Student: The binder covers a largely helical surface of the flagellar protein FliJ from Desulfonatronum, where hydrophobic and charged side chains mingle.

The target is: MPKPFQFSLENVLDYRRQLVDNARLELAAAQRAYQAQAQRVEQIRAKLEEAASRMESRHLLPPDEFWLWSTYRERLLQDVQREEHHLQNLANRVASCRGELIQRSKDAKILERLRNKKALEFHAQEKSSEQKDLDEMATLRHQYKDL

The starting binder, a 92-residue minibinder, is: MKTSKEKSSKFQKDFIKRTKRILKKSKISENNRKIAEAALKELMALADDDDIDDDEIEYIFLLIFAFIYDLFDGGFDDDDEKWFRKQFKKYR

Predicted structure:
Amino acid sequence: MPKPFQFSLENVLDYRRQLVDNARLELAAAQRAYQAQAQRVEQIRAKLEEAASRMESRHLLPPDEFWLWSTYRERLLQDVQREEHHLQNLANRVASCRGELIQRSKDAKILERLRNKKALEFHAQEKSSEQKDLDEMATLRHQYKDL
Amino acid sequence: MKTSKEKSSKFQKDFIKRTKRILKKSKISENNRKIAEAALKELMALADDDDIDDDEIEYIFLLIFAFIYDLFDGGFDDDDEKWFRKQFKKYR
């Protein structure tokens, strides 16, 4: 049975594949954190819209109720500013994780291409070696028959 | 006057010499040393492969150094680390 192909840099390639997998996990976690924060910002903005709608009917509100909605709206504006700043930080984190995944994928692909090249060279050499063995067997058979 | 092939061969010899020195100096397991030395042996065989672009070979050398560097926990001197970082800037 001919020997299977063995890539001498397989350990290096496996290391690079692990780096890619880790970068994928970090990107996925960053994306989940971004999406959760985006939903939080959306919820606060919905409350802002509700407060603005109630204040548009101010000719129907007693002054103390209008003041309560106005104070509440100002607090929500401060919350939105804080939470949108955090959302931008998470967006920057997602972009950083995506860039790292791209770079690690490029590094792994270089070694993958080398592995494929060596596998093709190995299989071509095995085919040539098998033909030589078959020719030698035919020659030895002929020599024994003449004896 | 040196050709492009001769300049690439000098880089490869310098890289291999530095990496072998680092492997001797560093405290690593014998199993990890054998893994790193096998990777260096394959690099020396790749250096004679005319079908691979010299820039790609240099980058593969640097990827293998990064692998070896991560096998070690310290023990690189500043001159070697600066030399390898300078080479990485060429490709990153």

Tutor: That surface joins two target stretches, S8 to R16 and Q103 to E121. All structures and outcomes here are computed, not measured. Each step makes replacements in the incumbent, the best binder so far.

Student: How would you describe the impact of L63E on binding?

Tutor: Strongly negative, most likely. In the binder's third helix, L63 rests against target R16 and D107. With glutamate, no reliable complex is predicted, perhaps because an acid replaces hydrophobic packing beside the acidic D107.

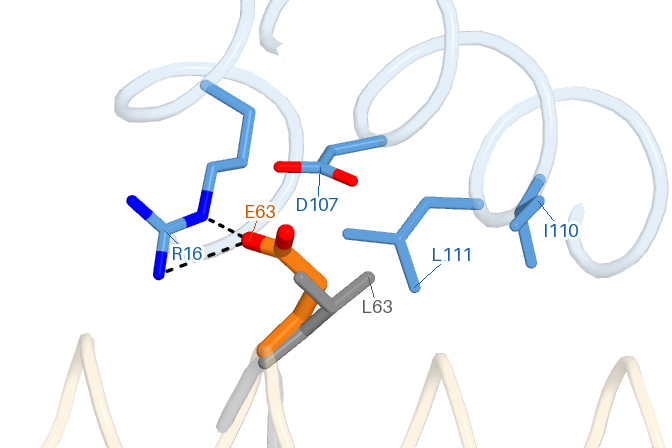
L63E near target R16, D107, I110 and L111, with the old side chain gray, the new orange and target residues blue. Only one of the repeated predictions is pictured each time, with dashes for its possible hydrogen bonds; the description keeps to bonds found in a majority of the models.

Student: What consequence does I60L/L63M/R92T have for binding?

Tutor: Predicted binding becomes weaker. Besides L63, this changes I60, which touches target I110, and the terminal R92, which pairs with target D107. The docking becomes uncertain, and no single replacement can be blamed.

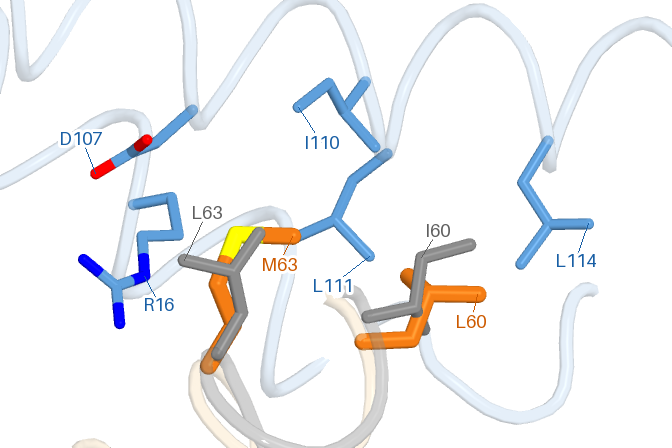
I60L and L63M near target R16, D107, I110, L111 and L114.

Student: Is L63F/I64M deleterious to binding?

Tutor: Yes, severely so in the prediction. I64 lies against target L9, and once it and L63 change, no dependable arrangement emerges. Both stay hydrophobic, so shape may be the difficulty.

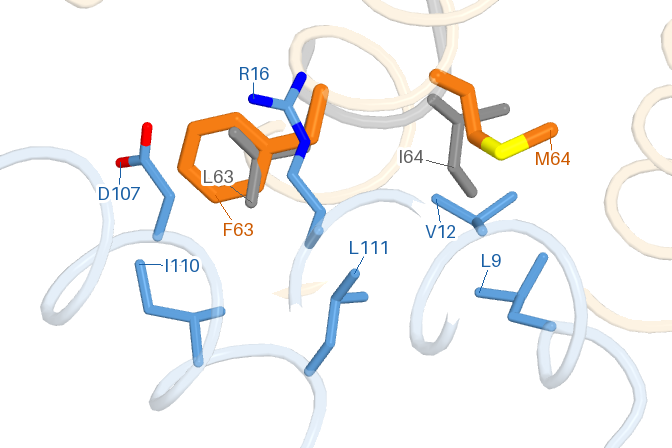
L63F/I64M near target L9, V12, R16 and L111.

Student: Would the A39N variant bind less well than the incumbent?

Tutor: No, it is expected to bind better, and becomes the incumbent. In the second helix, alanine only grazes target L9 and V12, whereas asparagine packs against L9. Binder I60 and L63 also reach target L111, although contacts with target N11 and K117 go. The interface may simply seat better.

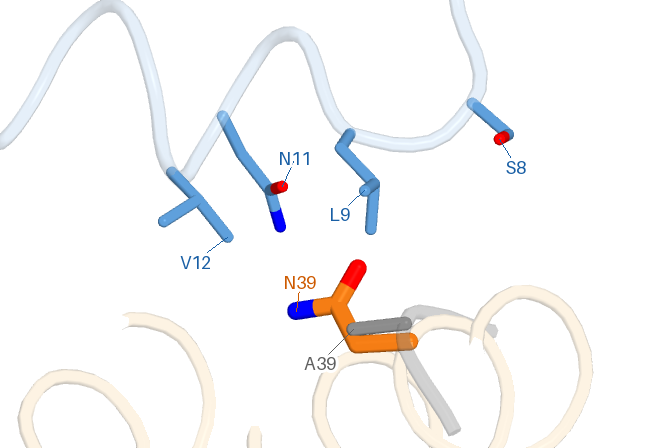
A39N near target S8, L9, N11 and V12.

Student: What is the impact of L46V/A66Y/Y91R?

Tutor: Very negative, most likely. Valine still meets target L114, and tyrosine at 66 merely brushes target Y15 and R16. In the fourth helix, R91 loses the backbone hydrogen bond that Y91 makes to target Q103. That loss may contribute, but is not isolated.

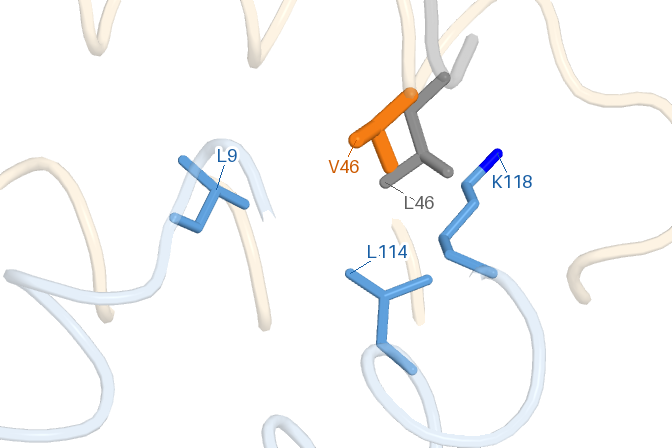
L46V near target L9, L114 and K118.

Student: What consequence does Q12A have?

Tutor: Modelled binding becomes much weaker. Neither side chain at this first-helix position holds a target contact, and binder L63 even regains packing on target R16. The contacts leave the drop unexplained.

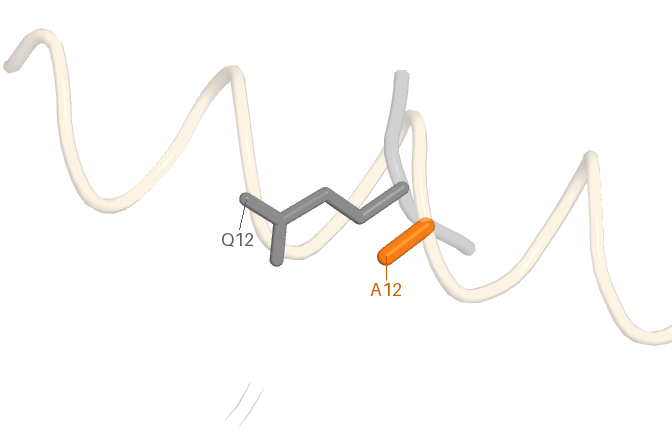
Q12A, with no target residue close enough to draw.

Student: Is E42D deleterious?

Tutor: Yes, it is predicted to be. In the second helix, E42 hydrogen-bonds to target S8. Aspartate still touches S8 but loses the bond, suggesting that the same charge is insufficient when the side chain is a carbon shorter.

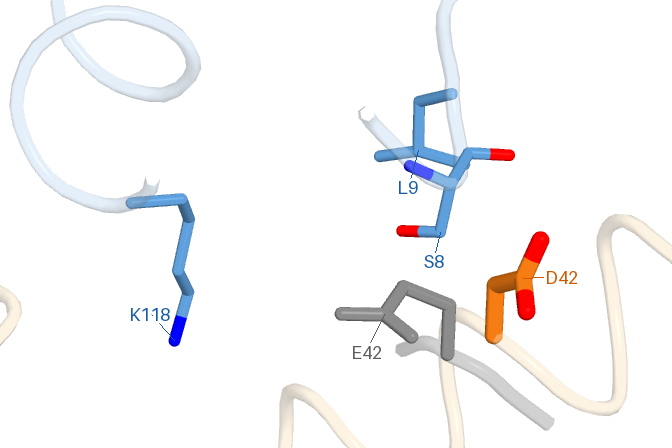
E42D near target S8, L9 and K118.

Student: Would I64V/A66Q bind less well than the incumbent?

Tutor: No, it is computed to bind better, and both replacements are kept. Valine preserves the packing on target L9 and V12. Glutamine lies along target R16, which alanine scarcely reaches, and hydrogen-bonds to it. Binder D49 also recovers a salt bridge to target K117. The R16 bond plausibly helps, though neither replacement appears alone.

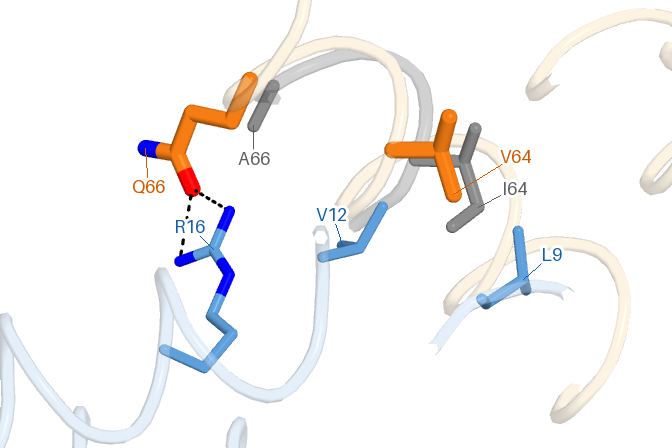
I64V/A66Q near target L9, V12 and R16.

Student: How would you describe the impact of W83F?

Tutor: Negative, most likely. Neither ring at this fourth-helix position steadily touches the target, yet binder I52 loses its packing on target K117, and binder Y59 its packing on target D107. Tryptophan may support the interface indirectly.

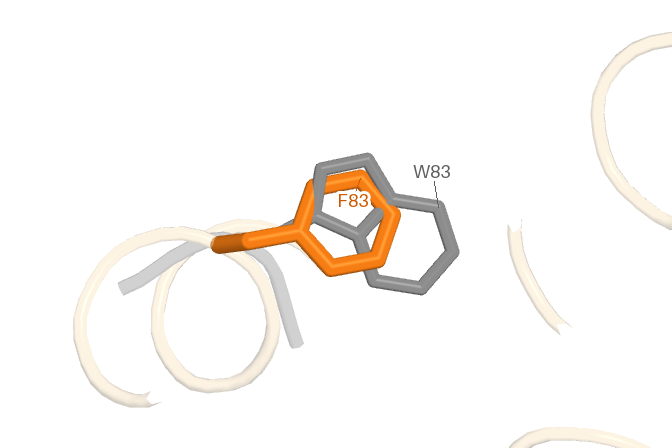
W83F, with no target residue near enough to show.

Student: What consequence does N39L/F67M have?

Tutor: Essentially none; predicted binding is unchanged, so the incumbent stays. Leucine packs on target V12, which N39 by now only skims. In the third helix, methionine covers target N11, V12 and Y15 as phenylalanine does. Two binder contacts with target K117 disappear, so gains and losses may cancel.

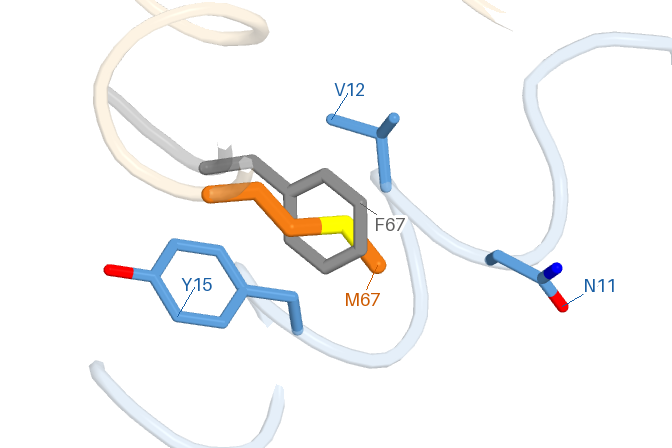
F67M near target N11, V12 and Y15.

Student: Is I52A/F67Y/D70L deleterious?

Tutor: No, it is neutral in the prediction, and is not kept. Alanine in the loop gives up packing on target K117. Tyrosine adds a hydrogen bond to target N11, while leucine stays against target Y15 without aspartate's hydrogen bond. These trades may offset one another.

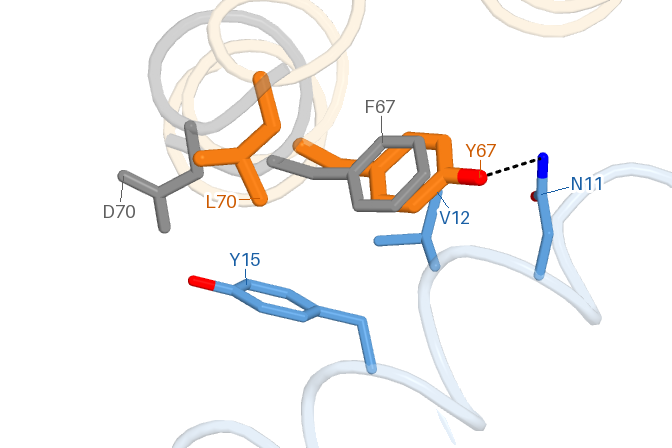
F67Y and D70L near target N11, V12 and Y15.

Student: Would D51T/F88Y/R92Q bind less well than the incumbent?

Tutor: No, it is modelled to bind better, and becomes the incumbent. Threonine removes a negative charge near target E121 and hydrogen-bonds to target K117. F88 has no lasting target contact, but tyrosine, with its added hydroxyl, bonds to target Q103 and D107. Glutamine at 92 gives up the D107 salt bridge but removes a positive charge near target R16. Less repulsion and new hydrogen bonds could both contribute.

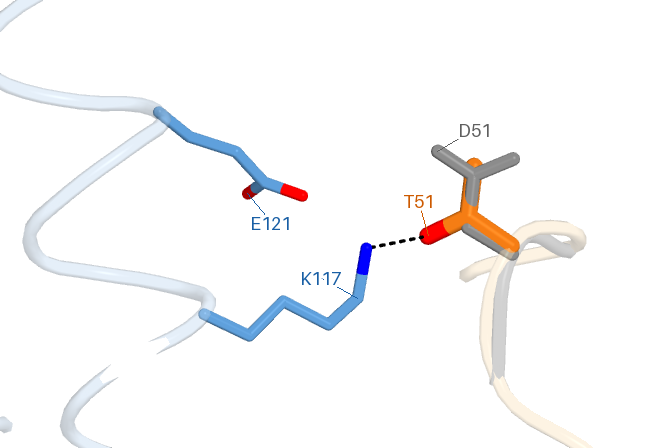
D51T near target K117 and E121.

Student: What is the impact of D49Q/L63R/V64F?

Tutor: Strongly negative, most likely. Binder D49 pairs with target K118, while L63 and V64 cover target L111, L9 and V12. The variant has no convincing bound structure. Charge and bulk in that hydrophobic patch are plausible causes, as is losing the salt bridge.

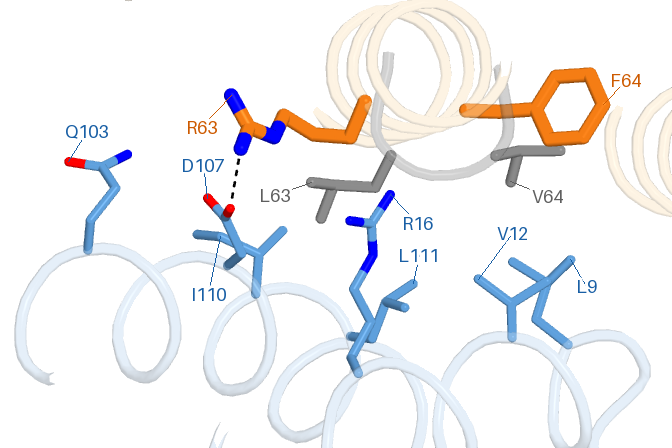
L63R and V64F near target L9, V12, R16, D107 and L111.

Student: What consequence does T51D/L63Y/D70F have?

Tutor: Computed binding becomes far weaker. Aspartate again sits near the acidic target E121, and phenylalanine touches target Y15 without a hydrogen bond. Y63 bonds to target D107, but binder Y59 loses its hydrogen bonds to that residue. The new tyrosine may be displacing a useful interaction.

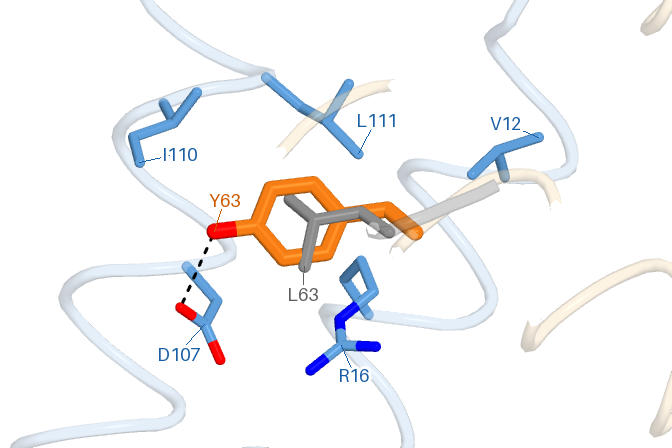
L63Y near target R16, D107, I110 and L111.

Student: Is I52Y/Y59L/Q66W deleterious?

Tutor: Yes, according to the prediction. Y52 keeps target K117 and adds contacts with target L114 and E121. However, L59 retains only the packing on target I110, dropping the bonds to D107, and W66 loses the bond to target R16. The polar losses may outweigh the gains.

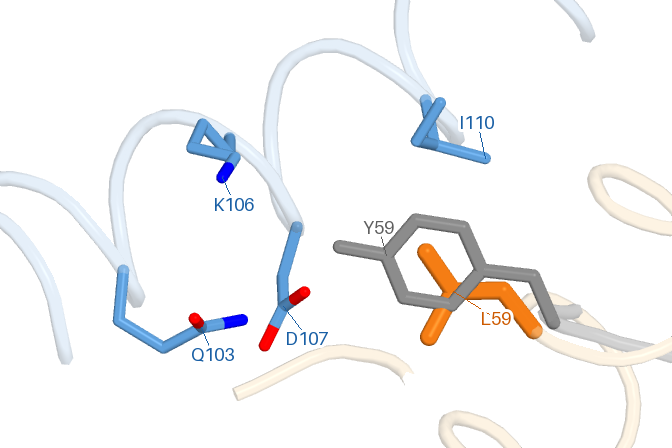
Y59L near target Q103, K106, D107 and I110.

Student: Would E56K bind less well than the incumbent?

Tutor: No, about as well in the prediction, so the incumbent stays. In the third helix, lysine loses glutamate's salt bridge to target R113 but still lies against target I110. That bridge appears dispensable.

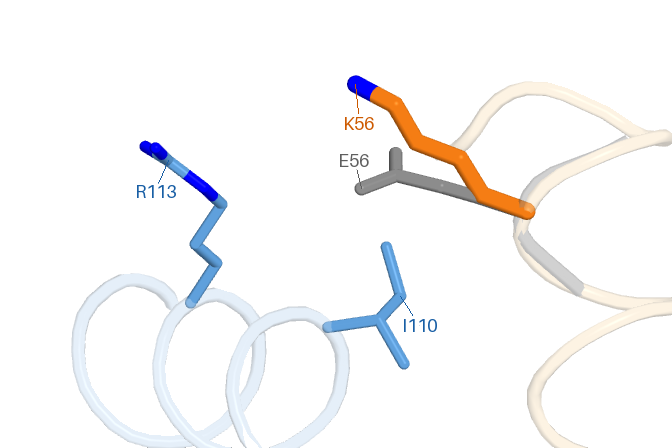
E56K near target I110 and R113.

Student: Which design is best overall?

Tutor: The one carrying A39N/D51T/I64V/A66Q/F88Y/R92Q. It is predicted to bind far better than the start, with a confidently modelled interface.

Its sequence is: MKTSKEKSSKFQKDFIKRTKRILKKSKISENNRKIAEANLKELMALADDDTIDDDEIEYIFLLVFQFIYDLFDGGFDDDDEKWFRKQYKKYQ

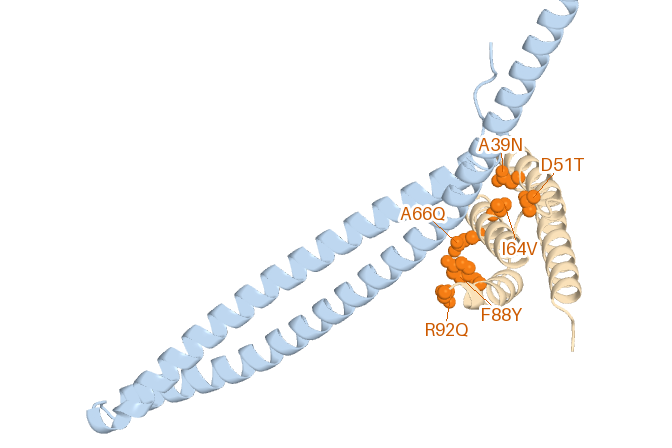
The final complex, with the target pale blue, the binder pale orange and side chains differing from the start as orange spheres.

Student: What does this target want from a binder?

Tutor: The predictions favor a hydrophobic center, with binder L46, I60, L63 and V64 covering target L9, V12, L111 and L114, and N39 also against L9. Every variant replacing L63 fares worse, though only glutamate appears alone.

Around that center, they favor polar side chains that reach their partners: binder E42 for target S8, T51 for K117, Q66 for R16, and tyrosines at 59 and 88 for D107. Apart from E42, this evidence comes from combined replacements. Binder positions 56 and 67 seem more tolerant.

They argue against charge or bulk at binder position 63, shortening E42, and, more tentatively, large rings at 66 or an acid at 51. They also favor keeping binder Q12 and W83, although neither steadily touches the target.